# A nanobody against ribosomal-protein-alanine N-acetyltransferase

Target, ribosomal-protein-alanine N-acetyltransferase from Bacillaceae (possibly one domain): MSYKFSVMTQKQAETIAFNWHYDDDYSFYDMEADEEDLKEFLDPIARGSSTYAVFNDDDLIGFFSINKVDDQTFDIGLGMRPDLTGKGKGLEFLEEGINFVKAT

Starting nanobody, numbered sequentially along the chain: QVQLQESGGGLVQPGGSLRLSCAASGFTVSTYIMGWFRQAPGKEREFVAASILNGLLTNYADSVKGRFTISTDNAKNTVYLQMNSLNSGDTAVYYCAARPPFPVIRNLRTGYAYWGQGTQVTVSS

Modelled complex:
Amino acid sequence: MSYKFSVMTQKQAETIAFNWHYDDDYSFYDMEADEEDLKEFLDPIARGSSTYAVFNDDDLIGFFSINKVDDQTFDIGLGMRPDLTGKGKGLEFLEEGINFVKAT
Amino acid sequence: QVQLQESGGGLVQPGGSLRLSCAASGFTVSTYIMGWFRQAPGKEREFVAASILNGLLTNYADSVKGRFTISTDNAKNTVYLQMNSLNSGDTAVYYCAARPPFPVIRNLRTGYAYWGQGTQVTVSS
Repeated sequence: MSYKFSVMTQKQAETIAFNWHYDDDYSFYDMEADEEDLKEFLDPIARGSSTYAVFNDDDLIGFFSINKVDDQTFDIGLGMRPDLTGKGKGLEFLEEGINFVKAT
Repeated sequence: QVQLQESGGGLVQPGGSLRLSCAASGFTVSTYIMGWFRQAPGKEREFVAASILNGLLTNYADSVKGRFTISTDNAKNTVYLQMNSLNSGDTAVYYCAARPPFPVIRNLRTGYAYWGQGTQVTVSS
């Protein structure tokens, strides 16, 4: 039904940062592929409280971060767990995450 | 196959307005991430605006905020860029771009897979 969103914990951030690896053509999406992004993601102060772990039931399936820069501009970062990508769920994940963050 | 066709460019006076159109085929614009880029002579191509899922979220370059608006018309499968208060710094070839909604996004300004051929906008007094 609906995904469940909660502010990401440090343990969840470490799981995503070090254990989530995308297939060869998409491996540049790995958090470890960009040192500055990795550092920011693992720092609880830099990550802040606007980065959410996303669950289906009790299963961690993704993350979502949206920061409003101004009334017309949003910075976003998001990722679905690698084994779940390519299965027709991408649009649903995007829509649910964006709607959750805008409603908060 | 995916195709993007821009139109609506032209010559305009400073302070004027233009609306660019990008007709899309081979996919539905409402389910993609759509963007506009521009390239002035002798400069690198730069990001202008992006729309996720029919403008559910948008992102604009600092240089165009408050002056440009990205929008869509689903019935025509077309993306627009409304450009107001144009100045000489807006002179460029404008490109429509698209990326599929792969559910990993590091930022909205990169990762565009499909590009139109461009339309020239010239702002001169």

Every structure and outcome here comes from computation, not from measurement.

## The CDR2 strand and CDR3 loop

Binder N59 hydrogen-bonds to the backbone of target F74, and binder P103 rests against target M80, T85 and G90. What happens to binding with N59G and P103R?

Prediction: It likely drops sharply, and no reliable pose emerges. Glycine may loosen the strand, or arginine may fit poorly.

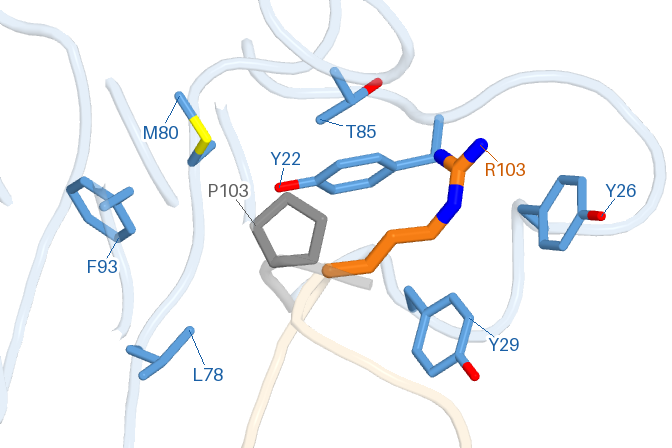
P103R near target Y22, Y29, M80 and T85, with the old side chain gray, the new one orange and target residues blue. Dashes in these pictures mark polar contacts in a single prediction; some don't hold up in repeat predictions, and the text doesn't count them.

Binder T58 hydrogen-bonds to the backbone of target Q72 and F74, while binder R106 forms a salt bridge with target D37. Do T58I and R106M diminish binding?

Prediction: Yes, greatly. The mutant has no dependable placement, perhaps because hydrophobic side chains cannot replace those polar side-chain contacts.

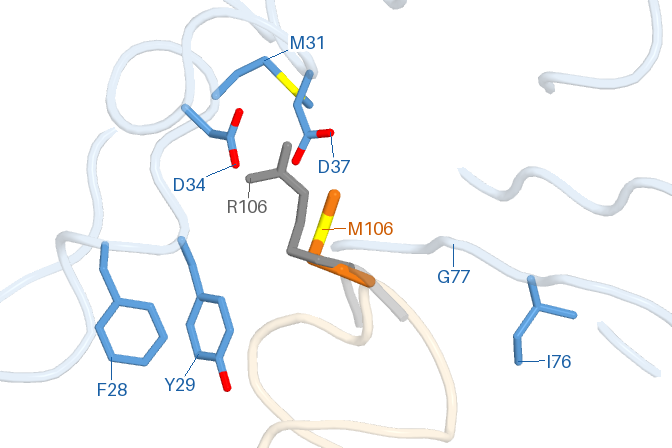
R106M near target F28, Y29, D34 and D37.

Binder L108 touches target I76. How does L108P, with T58R beside target Q72, compare with the parent sequence, our best design so far?

Prediction: It probably falls far short, with no settled pose. Proline could distort CDR3, though losing threonine's hydroxyl may also matter.

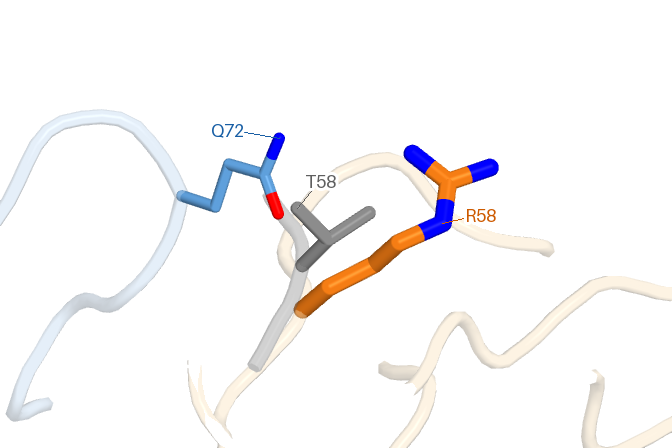
T58R beside target Q72.

Binder I105 lies against target I76 and pairs backbones with target L78. How does I105F fare alongside R106G, at the salt bridge?

Prediction: It fares far worse. No convincing complex forms; plausible causes are the ring's bulk and the missing charge.

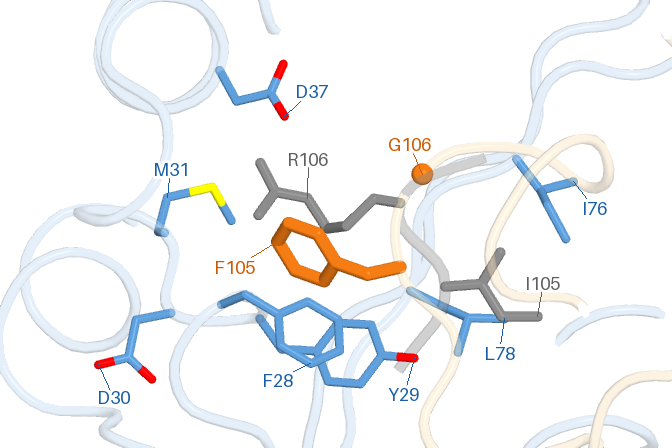
I105F and R106G laid onto the earlier pose, near target D37, I76 and L78.

## Around the target's glycine-rich loop

Binder L56 touches target I98, and binder P103 sits by the target loop from T85 to G90. Are L56Q and P103E expected to strengthen or weaken binding?

Prediction: They strengthen it, and this mutant becomes the parent sequence. Binder Q56 hydrogen-bonds to target K102. Binder E103 keeps proline's contacts and adds hydrogen bonds to the backbone of target G86, G88 and K89. Such loops often cradle anions with their backbone NH groups, which would suit glutamate, although either substitution may contribute.

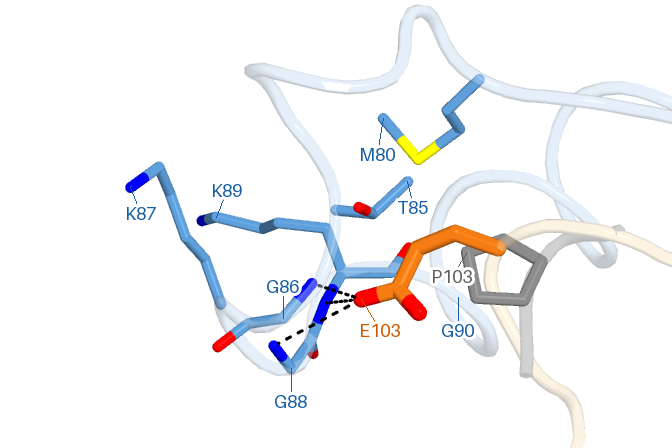
P103E with target M80 and the loop from T85 to G90.

Binder E103 now engages that loop, and binder I105 meets target L78. What happens to binding with E103I and I105V?

Prediction: It likely falls steeply. Valine preserves the contacts with target L78, but binder I103 lies against target Y22, Y26 and Y29, probably a poor trade for the loop's hydrogen bonds.

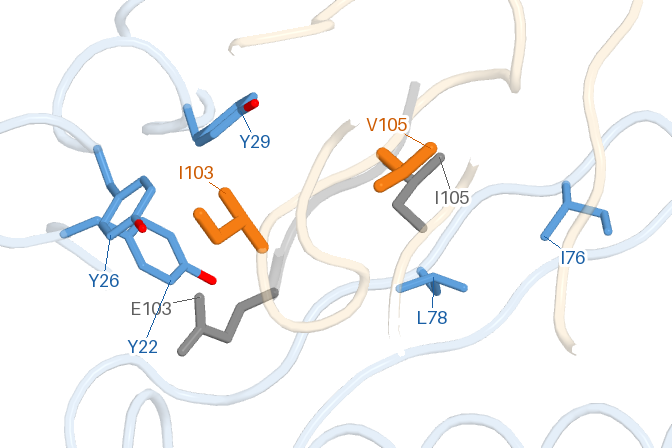
E103I and I105V near target Y22, Y26, Y29 and L78, with the old binder laid onto the new pose.

Binder I52 touches target I76, close to where binder I105 meets target L78. Is binding diminished by I52F with I105L?

Prediction: Yes, severely. Leucine keeps the existing contacts and phenylalanine adds target L94, while binder T31 loses target L91. Crowding is possible, but the contacts do not explain so large a loss.

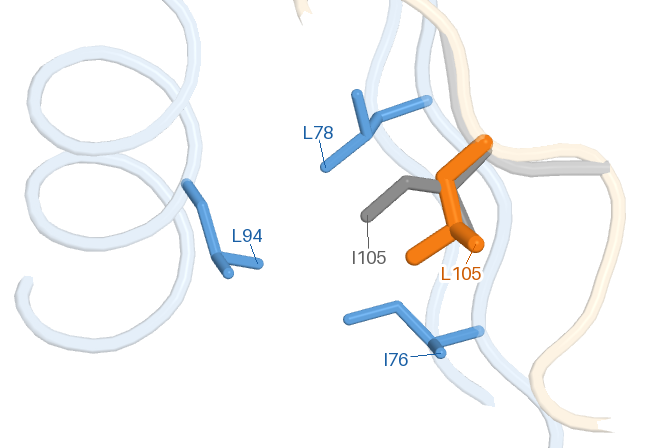
I105L near target I76, L78 and L94.

Binder T58 bonds to the backbone of target Q72, and binder E103 to the glycine-rich loop. How do T58Y and E103Y measure up against the parent sequence?

Prediction: They probably underperform it badly. Binder Y58 bonds to the backbone of target D71 instead, and binder Y103 settles among target Y22, Y26 and Y29. Aromatic packing apparently cannot replace the lost loop bonds.

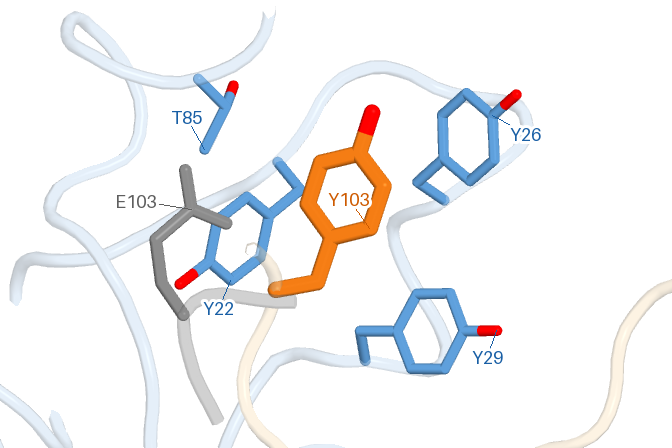
E103Y near target Y22, Y26, Y29 and T85, with the old binder laid onto the new pose.

## The target's strand and neighboring helix

Binder T31 touches target L91, and binder N59 hydrogen-bonds to target F74 and D75. How does the mutant with T31S and N59V fare?

Prediction: It fares much worse. Serine makes no lasting contact, valine merely touches target D75, and binder Y60 and K65 lose contacts with target T73. A new salt bridge from binder R109 to target D75 seems insufficient compensation.

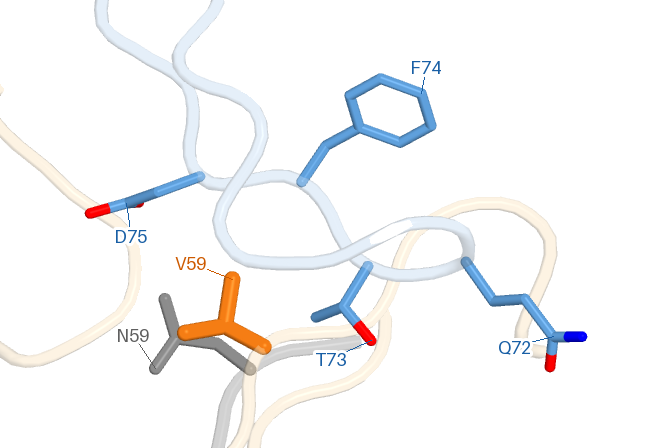
N59V beside target Q72, T73, F74 and D75.

Binder L53 touches target L94, binder L57 nestles among target I66, F74 and I98, and binder T58 pairs with the target's strand. Should L53F, L57E and T58M strengthen or weaken binding?

Prediction: They weaken it greatly, leaving no trustworthy pose. Burying glutamate among hydrophobic residues is a likely cost, though the substitutions cannot be separated.

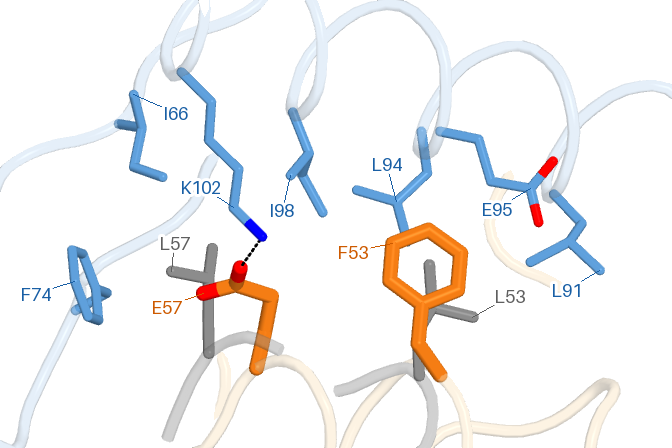
L57E and L53F near target I66, F74, L94 and I98.

## From the glycine-rich loop to the helix

Binder E103 holds the glycine-rich loop, whereas binder G111 has no regular partner. What happens to binding with E103P and G111S?

Prediction: It likely goes down. Serine finds no steady partner either. Proline keeps the backbone bond to target M80 but loses those to target G86, G88 and K89, suggesting again that the carboxylate matters.

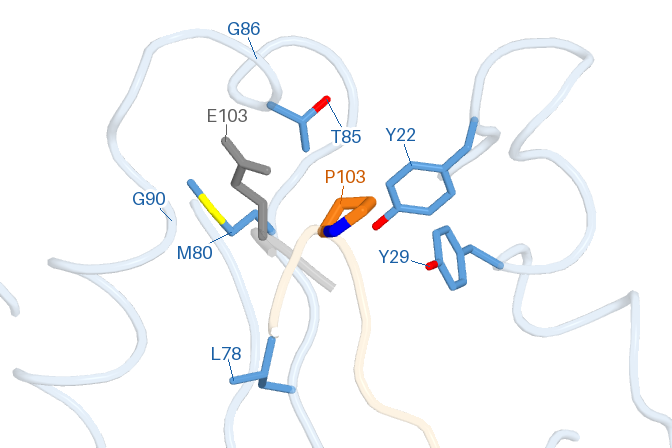
E103P near target Y22, Y29, M80 and T85.

Binder Q56 bonds to target K102, binder L57 occupies the hydrophobic patch around target F74, and binder V104 touches target Y22 and Y29. Do Q56W, L57M and V104L diminish binding?

Prediction: No, it stays about level, and the parent sequence is retained. Tryptophan leans on target K102, methionine adds target I76 and V101, and leucine adds target G79. Extra contact need not mean a better design.

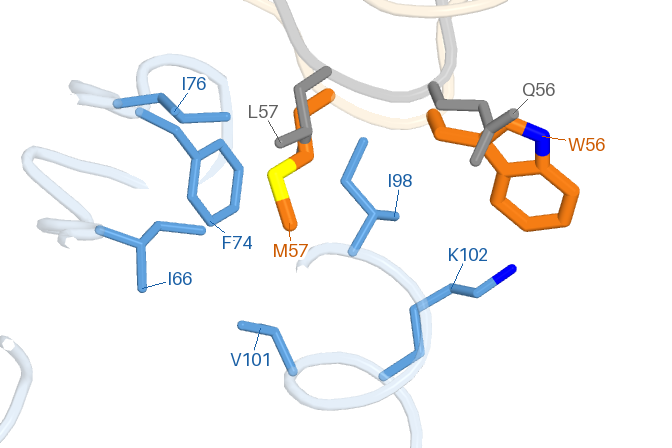
L57M and Q56W near target F74, I98, V101 and K102.

Binder P101 rests on target L91, and binder I105 on target L78. How do P101D and I105K compare with the parent sequence?

Prediction: They probably trail it by far, with no credible pose. Both put charge against leucines, where shedding water is presumably costly.

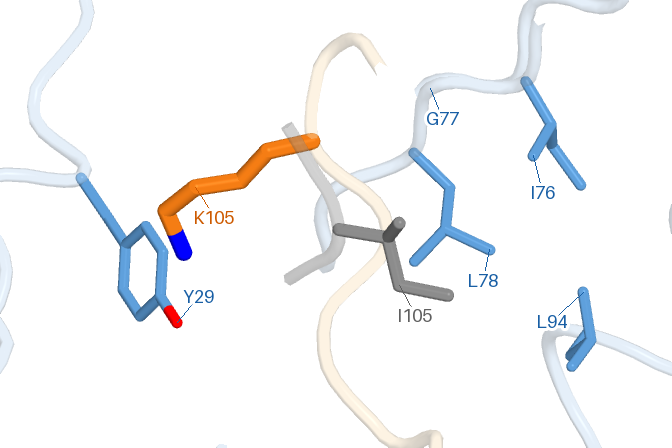
I105K laid onto the earlier pose, near target I76, L78 and L94.

Binder L53 contacts target L94, while binder E103 bonds to the glycine-rich loop. How does L53I with E103I fare?

Prediction: It fares far worse. Binder I53 adds target L91 and E95, but binder T31 and P101 lose target L91. Binder I103 keeps the backbone bond to target M80 yet forfeits the loop bonds, a likely contributor.

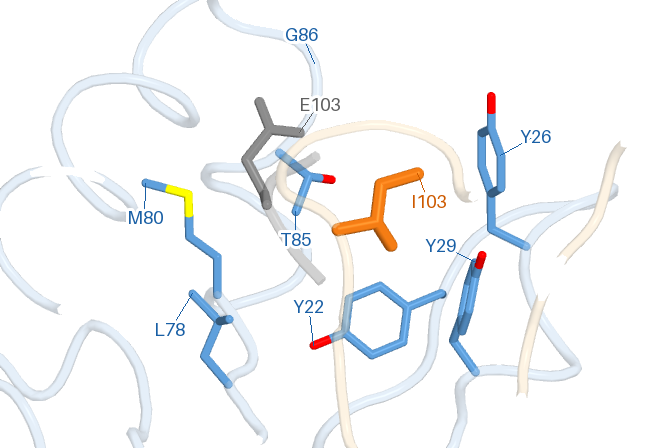
E103I near target Y22, Y26, Y29, M80 and T85.

## Around target I76 and L78

Binder I52 sits against target I76, which binder N107 only grazes. Are I52V and N107S expected to strengthen or weaken binding?

Prediction: They strengthen it, and both enter the parent sequence. Valine now meets target L94, and serine remains marginal. Binder L53 gains target L91 and binder Q56 gains target I98, so the smaller side chains may let CDR2 settle against the helix.

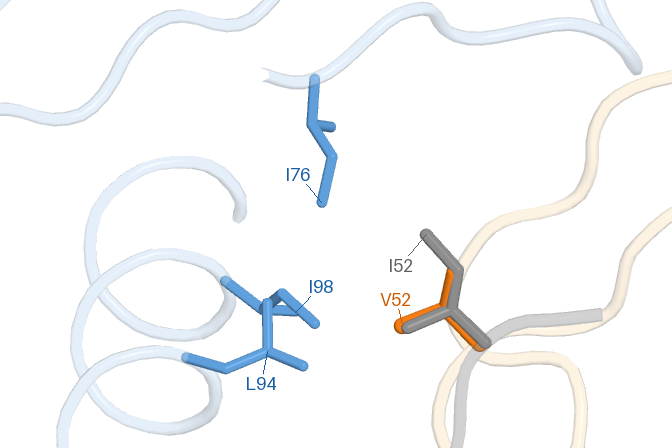
I52V near target I76, L94 and I98.

Binder V104 fits against target Y22, Y29 and G79, and binder L108 against target I76. What happens to binding with V104K and L108W?

Prediction: It likely plummets, and the pose becomes uncertain. Lysine may bury a charge, while tryptophan may be too large.

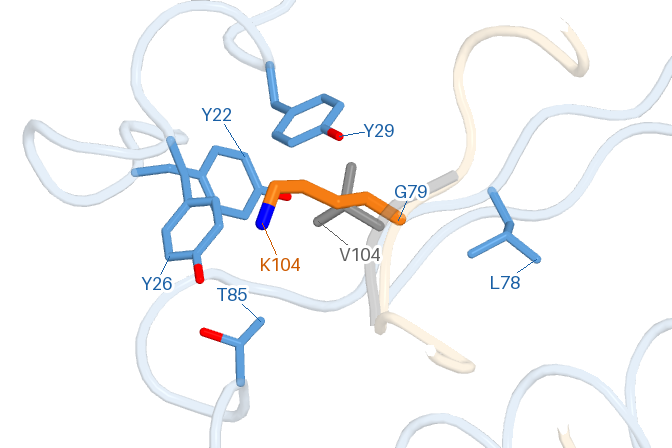
V104K near target Y22, Y26, Y29 and G79.

Binder G55 has no stable contact, binder F102 brushes target L78 and G90, and binder I105 pairs with target L78. Is binding diminished by G55D, F102Y and I105M?

Prediction: No, it is enhanced, and all three are carried forward. Aspartate gains no steady partner and tyrosine stays peripheral. Methionine keeps the backbone bond and also reaches target I76; its flexibility may improve packing, though its contribution is not isolated.

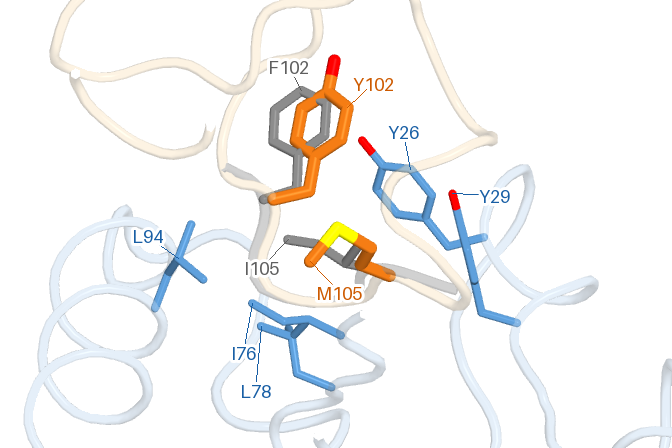
I105M and F102Y near target Y26, I76 and L78.

Binder Q56 now touches target I98, and binder S107 hydrogen-bonds to target D75. How do Q56S and S107N compare with the parent sequence?

Prediction: They probably match it, and neither is kept. Binder S56 still touches target I98, and its backbone bonds to target K102, while binder N107 only skims target D75 and I76. Both positions may be tolerant, or the effects may cancel.

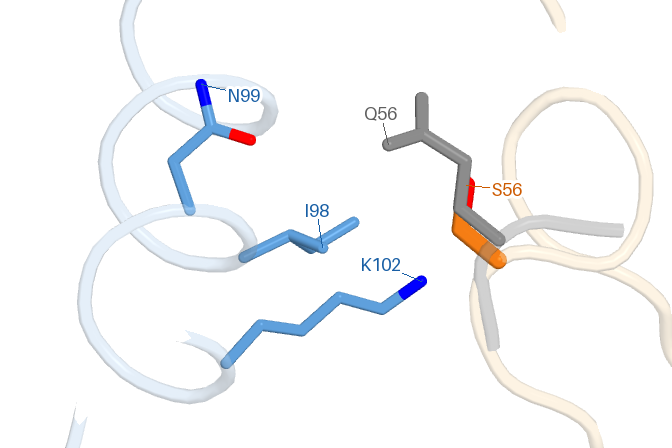
Q56S near target I98, N99 and K102.

## The whole interface

The best design carries I52V, G55D, L56Q, F102Y, P103E, I105M and N107S. Its interface is confidently modelled, and it is predicted to be far better than the start.

Its sequence: QVQLQESGGGLVQPGGSLRLSCAASGFTVSTYIMGWFRQAPGKEREFVAASVLNDQLTNYADSVKGRFTISTDNAKNTVYLQMNSLNSGDTAVYYCAARPPYEVMRSLRTGYAYWGQGTQVTVSS

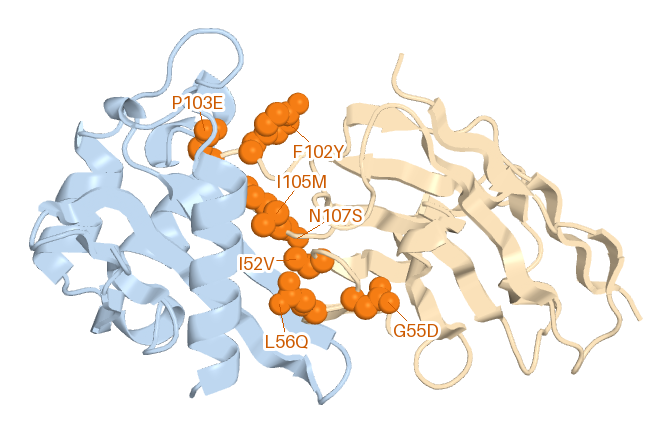
The final complex, with the target pale blue, the binder pale orange and side chains that differ from the start as orange spheres.

What does this target want? Since substitutions always come in groups, each preference is an inference. The predictions favor glutamate at binder position 103, bonded to the glycine-rich loop, with backbone pairing from binder positions 58, 103 and 105 to target F74, M80 and L78, respectively. They favor moderately sized hydrophobic side chains on the binder: valine at 52, leucine at 53 and 108, leucine or methionine at 57, valine or leucine at 104, and methionine at 105. They also favor keeping the polar contacts of binder T58, N59 and R106, while binder positions 56 and 107 appear more permissive.

The predictions argue against replacing binder E103, putting charge at binder positions 57, 101, 104 or 105, or placing aromatic rings at binder positions 52, 53, 105 or 108.